# Fitting a Nanobody to a Greasy Helical Face Ringed with Acid

How does a binder hold a surface that is oily in the middle and charged at the edges? That is the problem posed by the C-terminal domain of a NifU-type iron-sulfur cluster assembly protein from a candidate bacterial phylum. Nonpolar side chains want nonpolar partners and closely fitted shapes, while the acids around them want positive charge or hydrogen bonds. The binder is a nanobody, a single antibody domain that reaches its target mostly through three loops, CDR1, CDR2 and CDR3.

Target sequence: MEQQTKEKFIEEIERVLQVVREGLAMHGGNVELVDCEADTGKVSLRLQGACVGCPMSEMTFKAGIEEALFEMVPSVKEVIQVD

Starting nanobody sequence: QVQLVESGGGLVQAGGSLRLSCAVSGRIDSGYLLGWFRQAPGKEREFVATITISSDIPLYADSVKGRFTISRDTAKNMVFLQMNSLKIEDTALYYCAVHSLWRGFLLTRASAVDYWGQGTQVTVSS

Residues are numbered sequentially along each chain, not by an antibody scheme. Everything below, structures and outcomes alike, is computed and not measured: likely, perhaps, but unverified.

The target site lies on helices. Val16, Val19, Val20, Leu24, Met26, Phe61, Ala68 and Met72 supply its nonpolar surface; Glu12, Glu22, Glu67 and Glu71 supply negative charge, and Arg15 adds a positive one. In the starting model, the nanobody's CDR2 covers Arg15, Val19 and Glu22, while its long CDR3 runs from Met26 across to Glu71. This starting design is the first template, and each variant is compared with the best design so far.

## CDR2 position 59 and the CDR3 tip

The first substitution is p.Leu59Trp. In the template, binder Leu59 sits in CDR2 against target Arg15 and Val19. Versus the template, p.Leu59Trp is predicted to bind worse. The model does not place Trp59 with confidence, so no new contacts can be read. Tryptophan is much bulkier than leucine, and may be more than this spot accommodates. The template stays as it is.

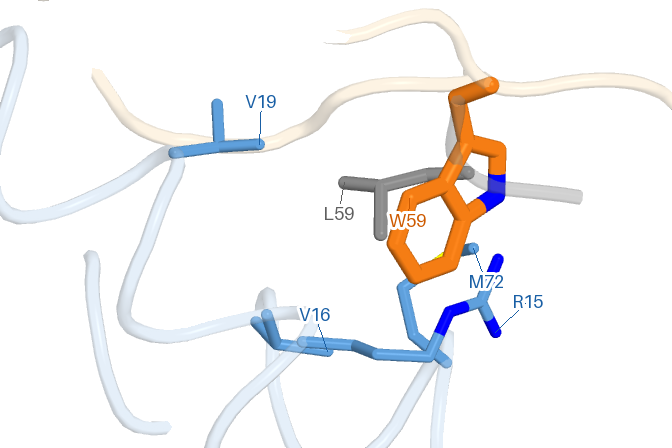
Close-up of p.Leu59Trp, with the old side chain in gray, the new one in orange and target residues Arg15, Val16, Val19 and Met72 in blue. The close-ups each come from a single predicted structure, whose polar contacts are dashed; the text goes by what most predictions agree on, which may be fewer bonds.

Next comes a pair in CDR3, p.Leu106Gly + p.Leu107Phe. Leu106 only grazes target Glu67, whereas Leu107 rests on Val19 and Ala68. Consider the pair together: it tends to improve binding, by prediction, and becomes the new template. Gly106 makes no steady contact, and Phe107 lies against Ala68 and Met72, although binder Phe105 loses its contact with Phe61. The larger aromatic surface at 107 probably suits this nonpolar patch, but the two substitutions are not separated.

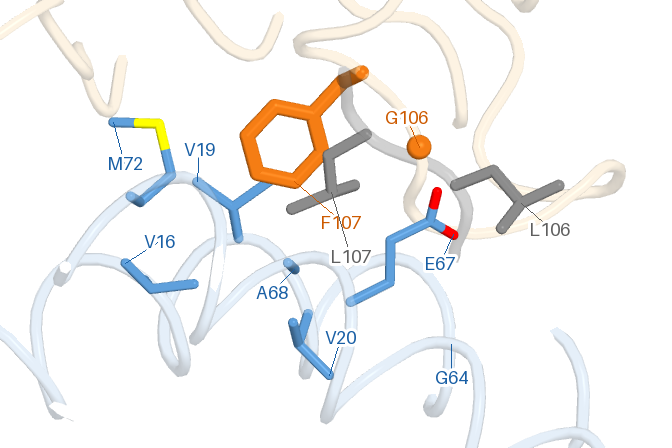
Close-up of p.Leu106Gly + p.Leu107Phe near target residues Val16, Val19, Val20, Gly64, Glu67, Ala68 and Met72.

The next variant is p.Leu59Asp + p.Gly106Leu. In the current template, Leu59 touches Arg15, Val16 and Val19, and Gly106 touches nothing steadily. According to the prediction, this variant binds the target far worse than the template, which is kept. Neither new side chain is placed confidently. Aspartate puts a charge where leucine met two valines, a likely cost even with Arg15 nearby, though Leu106 may share the blame.

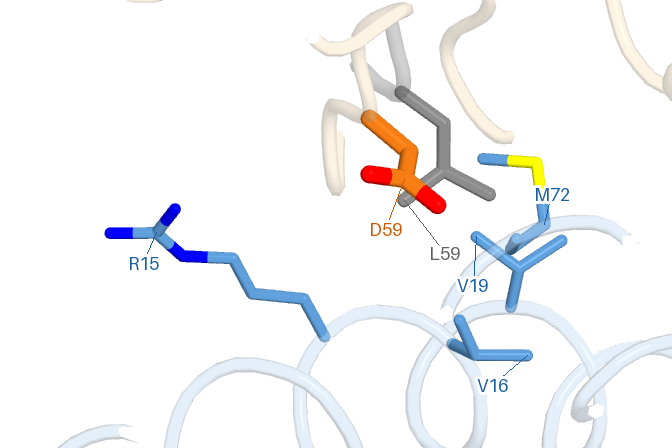
Close-up of p.Leu59Asp near target residues Arg15, Val16, Val19 and Met72.

Position 59 changes alone in p.Leu59Ile, starting from the same contacts with Arg15, Val16 and Val19. Scored against the target, the variant shows a predicted loss in affinity, and the template stands. Ile59 keeps Arg15 and Val19 but gives up Val16, and Phe107 loses Ala68. Isoleucine is as nonpolar as leucine, so the difference probably lies in shape and the contacts lost with it.

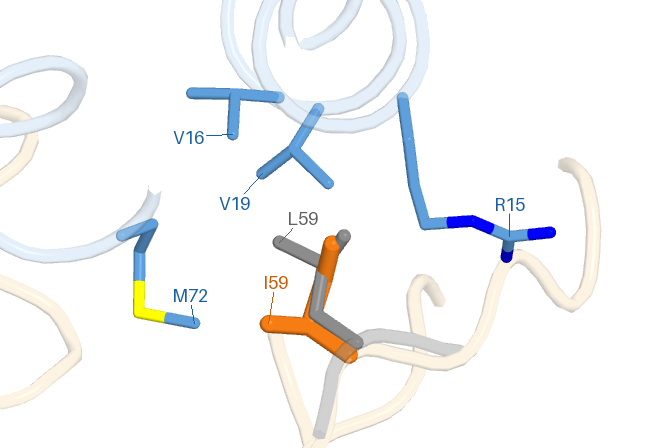
Close-up of p.Leu59Ile near target residues Arg15, Val16, Val19 and Met72.

## Polar contacts and the CDR2 anchor

Three substitutions arrive together in p.Ser55Phe + p.Thr108Ile + p.Arg109Pro. Ser55, in CDR2, hydrogen-bonds to Glu22. In CDR3, Thr108 hydrogen-bonds to Glu71 and lies against Met72, while Arg109 forms a salt bridge with Glu67. The interaction made by this variant is predicted to lose a great deal of strength against the template, which remains. No confident placement emerges for any of the three. All of them replace a polar or charged side chain beside acids with a nonpolar one, a plausible shared cause, but their shares cannot be told apart.

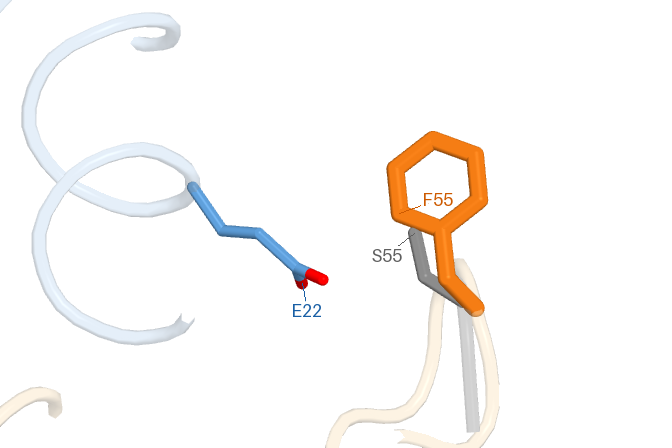
Close-up of p.Ser55Phe near target residue Glu22, with the variant laid onto the template's pose.

What is modeled next is p.Leu59Tyr, again replacing the leucine that meets Arg15, Val16 and Val19. It appears to enhance binding to the target, and this prediction makes it the new template. Tyr59 touches Arg15, Val16 and Met72. Elsewhere, the backbone of Ser54 gains a hydrogen bond to Glu22 and Phe105 regains Phe61, while Phe47 loses Met72 and Phe107 loses Ala68. Tyrosine's larger aromatic side chain likely helps by extending the contact to Met72.

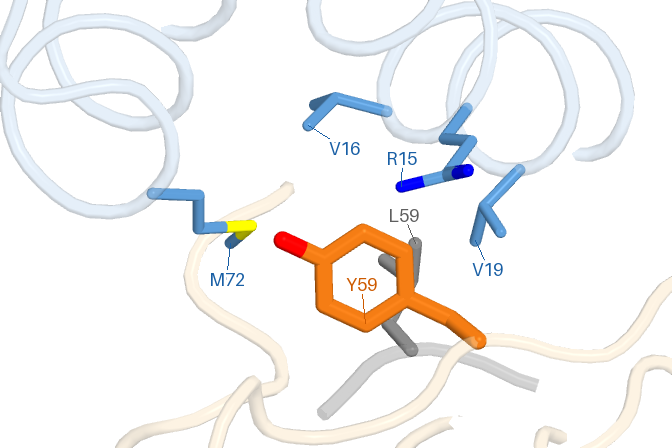
Close-up of p.Leu59Tyr near target residues Arg15, Val16, Val19 and Met72.

Now p.Arg109Gln, a single substitution in CDR3. Arg109 forms salt bridges with both Glu67 and Glu71. Versus the template, p.Arg109Gln is predicted to bind far worse, so it is not carried forward. Gln109 has no confident placement. Glutamine is polar but uncharged, so it cannot replace a salt bridge; losing the positive charge between two acids is the likely reason.

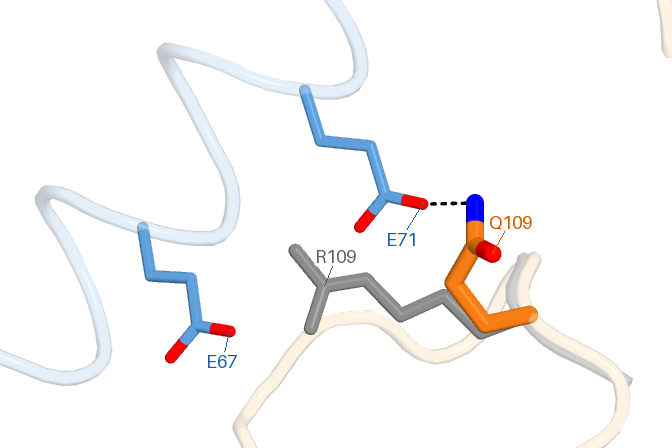
Close-up of p.Arg109Gln near target residues Glu67 and Glu71.

## From the Met26 edge across to CDR2

At the other end of CDR3, the substitution is p.Trp102Tyr. Trp102 lies against Met26 and His27. Consider this smaller aromatic, which tends to improve binding in the prediction and gives a new template. Tyr102 keeps Met26 but not His27; Arg109 adds packing against Glu67, and Leu101 loses Val19. The contact changes do not clearly explain the gain, though a smaller ring may simply fit better here.

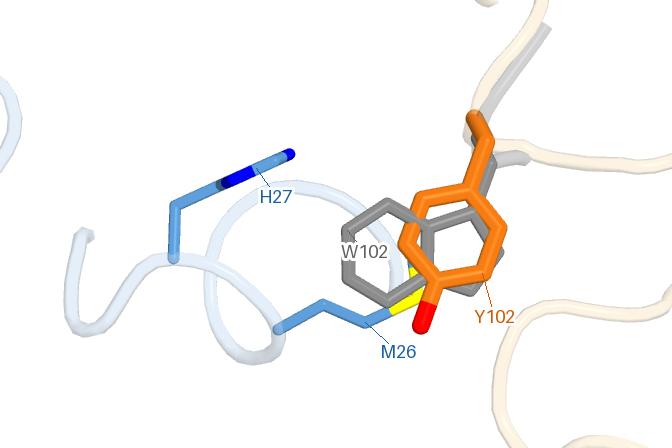
Close-up of p.Trp102Tyr near target residues Met26 and His27.

Two CDR2 positions change in p.Ser54Asp + p.Tyr59Arg. The backbone of Ser54 hydrogen-bonds to Glu22, and Tyr59 covers Arg15 and Val16. According to the prediction, the variant binds the target far worse than the template, which is retained. Neither new residue is confidently placed. Each brings a charge near a like one, Asp54 beside Glu22 and Arg59 beside Arg15, so repulsion is a reasonable inference for the pair.

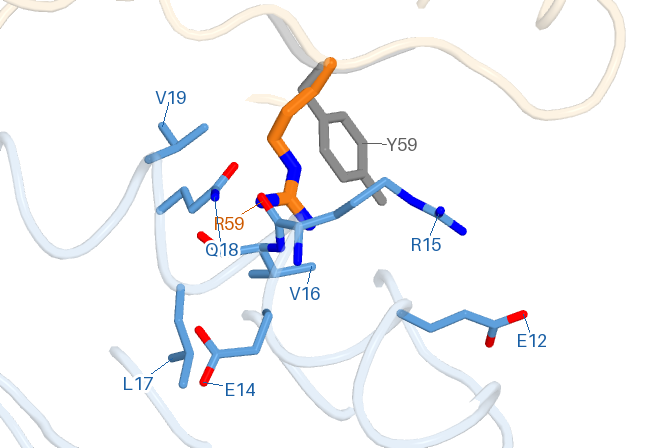
Close-up of p.Tyr59Arg near target residues Glu12, Glu14, Arg15, Val16, Leu17, Gln18 and Val19, with the variant laid onto the template's pose.

In p.Ile57Gly + p.Phe107Leu, one substitution falls in CDR2 and the other in CDR3. Ile57 lies against Gln18, and Phe107 against Val19 and Met72. Scored against the target, the variant shows a large predicted loss in affinity, and the template is unchanged. Neither replacement is placed with confidence. Both shrink a nonpolar side chain, so lost contact surface probably matters, but the pair does not show which loss weighs more.

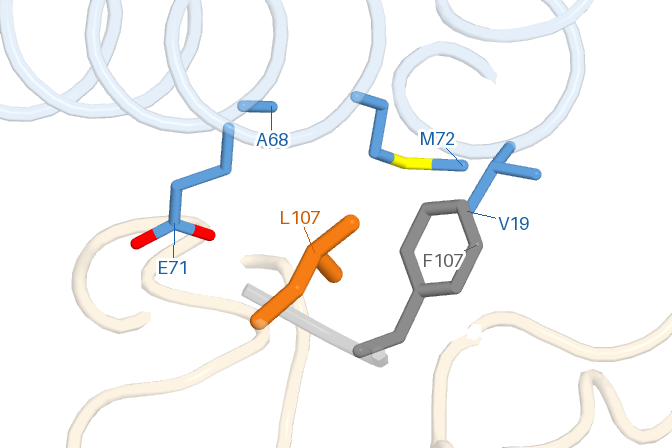
Close-up of p.Phe107Leu near target residues Val19, Ala68, Glu71 and Met72.

Arginine appears twice in p.Tyr59Arg + p.Leu101Arg. Tyr59 still covers Arg15 and Val16, and Leu101, in CDR3, rests on Glu22 and Gly23. The interaction made by this variant is predicted to lose much of its strength against the template, which stays. Both arginines lack a confident placement. Arg59 would again face Arg15, a likely problem, while any attraction between Arg101 and Glu22 is evidently not enough to rescue the pair.

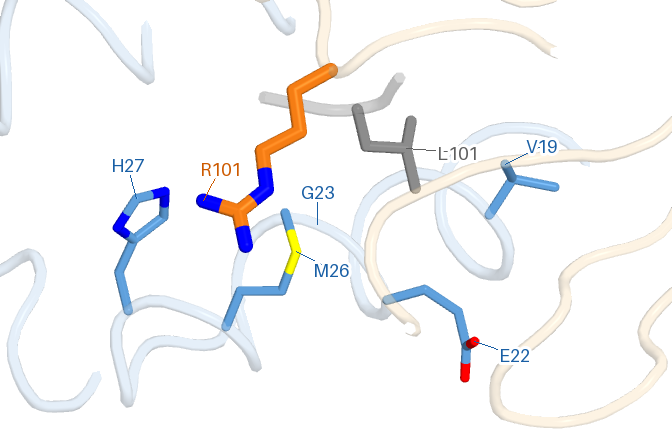
Close-up of p.Leu101Arg near target residues Val19, Glu22, Gly23, Met26 and His27, with the variant laid onto the template's pose.

## CDR3 between Met26 and Met72

What is modeled here is p.Thr108Ser, one small polar residue for another. Thr108 lies against Met72. The substitution appears to impair binding to the target, by prediction, and is not kept. Ser108 hydrogen-bonds to Glu71 but no longer rests on Met72. Serine is smaller and less greasy than threonine, so the lost nonpolar contact may cost more than the hydrogen bond returns.

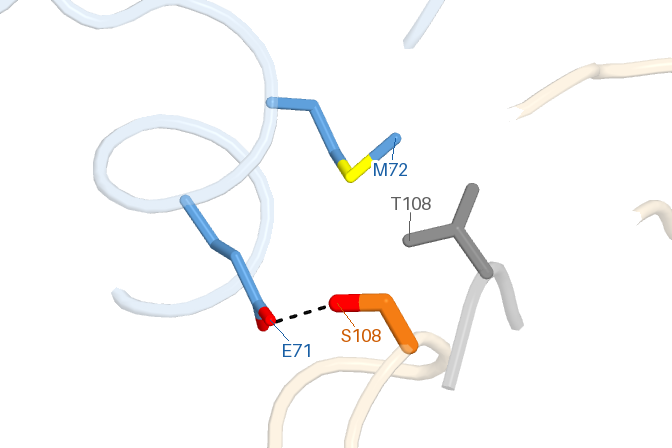
Close-up of p.Thr108Ser near target residues Glu71 and Met72.

The next pair is p.Tyr102Trp + p.Gly106Pro. Tyr102 meets Met26, while Gly106 only brushes Glu71 and Met72. Versus the template, the pair is predicted to bind far worse, and the template remains. Yet contacts multiply: Trp102 reaches Gly23, Leu24, His27 and Phe61, Pro106 touches Glu67 and Ala68, Lys65 meets Arg15 and Leu101 meets Val19. Apart from the loss of Met26, nothing in these contacts explains the result.

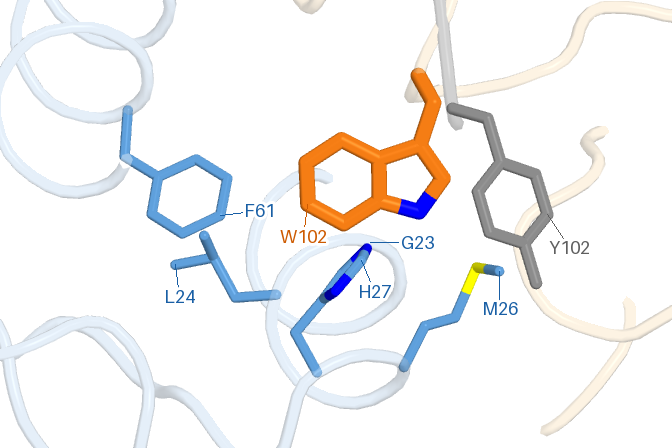
Close-up of p.Tyr102Trp near target residues Gly23, Leu24, Met26, His27 and Phe61.

## CDR1 beside Met26

In CDR1, the substitution is p.Gly31Leu. Gly31 has only a light touch on Met26. Consider the leucine in its place, which tends to worsen binding greatly in the prediction; the template is kept. Leu31 still only grazes Met26, while Tyr102 loses its contact with that same residue. The added bulk may crowd the tyrosine without making a useful contact of its own.

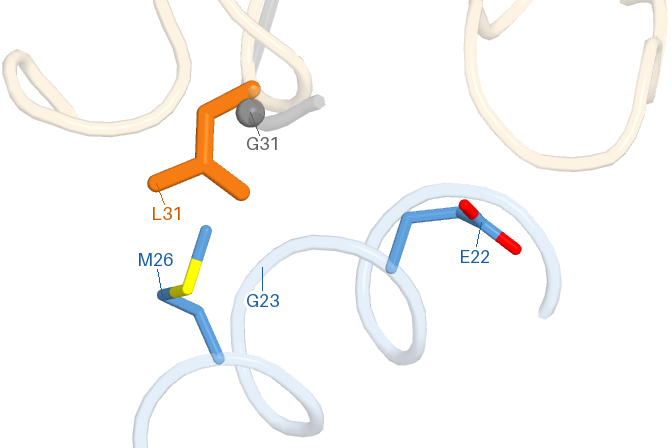
Close-up of p.Gly31Leu near target residues Glu22, Gly23 and Met26.

CDR1 and CDR3 change together in p.Ser30Asn + p.Tyr102Phe. Ser30 brushes Glu22, and Tyr102 lies against Met26. According to the prediction, this variant binds the target worse than the template, which holds its place. Phe102 keeps Met26, and Asn30 grazes it. Leu101 gains Val19 and Phe105 gains Gly23, but Leu33 loses Val19 and the Ser54 backbone loses its hydrogen bond to Glu22. Those losses may outweigh the gains, though neither substitution can be singled out.

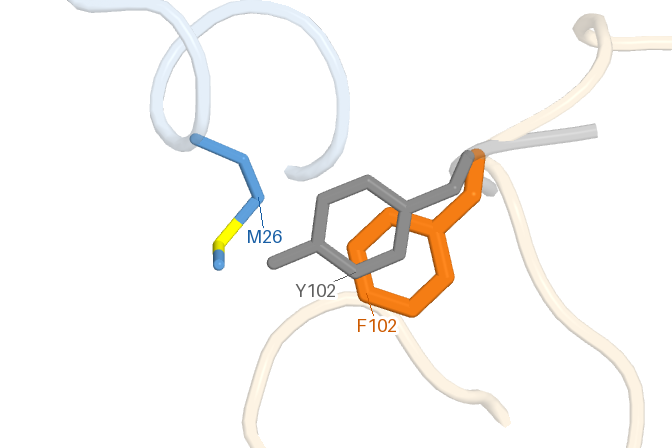
Close-up of p.Tyr102Phe near target residue Met26.

## The CDR3 tip and the Glu22 side

Three CDR3 positions change in p.Tyr102His + p.Gly106Leu + p.Thr108Ser. Tyr102 rests on Met26, Gly106 brushes Glu71 and Met72, and Thr108 lies against Met72. Scored against the target, the variant shows a predicted gain in affinity and becomes the new template. His102 keeps Met26, Ser108 keeps Met72, and Leu106 now lies along Glu67 and Glu71. Arg109 gives up its contacts with Glu67, including the salt bridge. The larger side chain at 106 may compensate by adding contact, but the gain belongs to the trio.

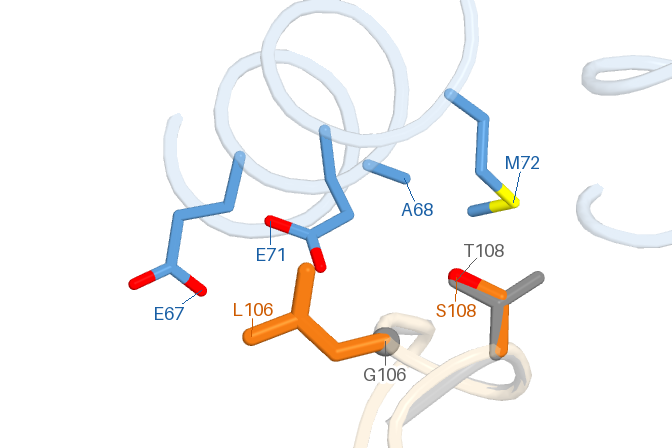
Close-up of p.Gly106Leu + p.Thr108Ser near target residues Glu67, Ala68, Glu71 and Met72.

The next variant is p.Ser30Asp + p.Ser54Arg + p.His102Tyr. Ser30 has no steady contact, the Ser54 backbone hydrogen-bonds to Glu22, and His102 meets Met26. The interaction made by this variant is predicted to keep roughly the strength of the template, which is therefore not replaced. Arg54 forms a salt bridge with Glu22 and touches Ala25, Tyr102 keeps Met26, Asp30 grazes it, and Ile57 gains Glu22. Meanwhile, Lys65 loses its salt bridge with Glu12, and Asp62 no longer sits close to that like-charged acid. Charge pairing gained at one acid and lost at another may roughly cancel.

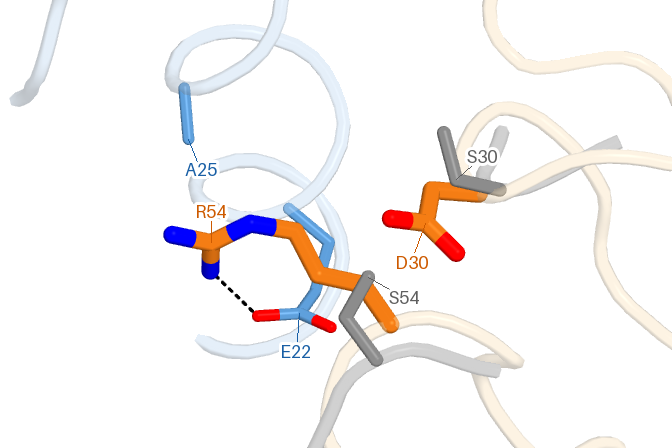
Close-up of p.Ser30Asp + p.Ser54Arg near target residues Glu22 and Ala25.

## The best design and what this target wants

The overall best is the p.Tyr102His + p.Gly106Leu + p.Thr108Ser variant, predicted to bind far better than the starting design. Relative to that start it carries p.Leu59Tyr + p.Trp102His + p.Leu107Phe + p.Thr108Ser; position 106 is leucine once more.

Final nanobody sequence: QVQLVESGGGLVQAGGSLRLSCAVSGRIDSGYLLGWFRQAPGKEREFVATITISSDIPYYADSVKGRFTISRDTAKNMVFLQMNSLKIEDTALYYCAVHSLHRGFLFSRASAVDYWGQGTQVTVSS

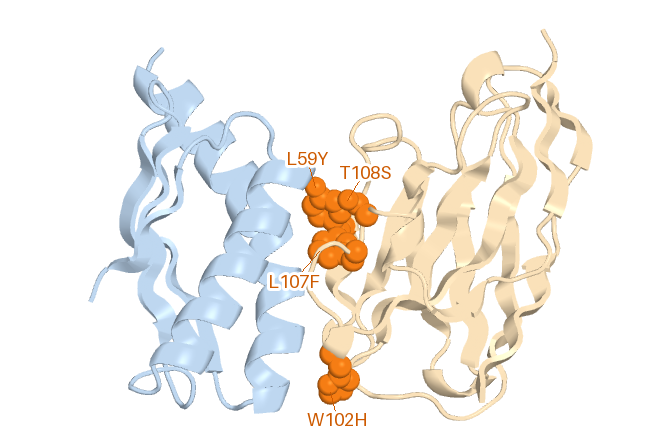
The whole final complex, with the target in pale blue, the binder in pale orange and the side chains that differ from the start as orange spheres.

The predictions favor a nonpolar core with a few well-placed polar contacts. At 59, tyrosine does best, against Arg15, Val16 and Met72; leucine and isoleucine trail it, tryptophan falls below leucine, and charged residues appear only in variants that fare badly. At 107, phenylalanine facing Val19 and Met72 looks favorable, though it was never tested alone. Ile57 and Leu101 are best left nonpolar, on the evidence of combined variants only.

Position 102 wants a modest ring against Met26. Tyrosine improves on tryptophan, and histidine works within a successful trio. Glycine at 31 leaves this edge open, and leucine there is strongly disfavored.

The clearest charge lesson is Arg109: keep its positive charge facing Glu67 and Glu71, since neutral glutamine is predicted to cost a great deal. Near Glu22, the backbones of Ser54 and Ser55 provide hydrogen bonds in the final model. Arginine at 54 is tolerated in company, while aspartate at 54 and phenylalanine at 55 occur only in poor combinations.

Positions 106 and 108 depend on their surroundings. Leucine at 106 accompanies both a poor variant and the best one, and serine at 108 hurts alone yet belongs to the best design. The predictions therefore favor judging these neighbors together, and avoiding excess bulk, like charges face to face, and the loss of Arg109.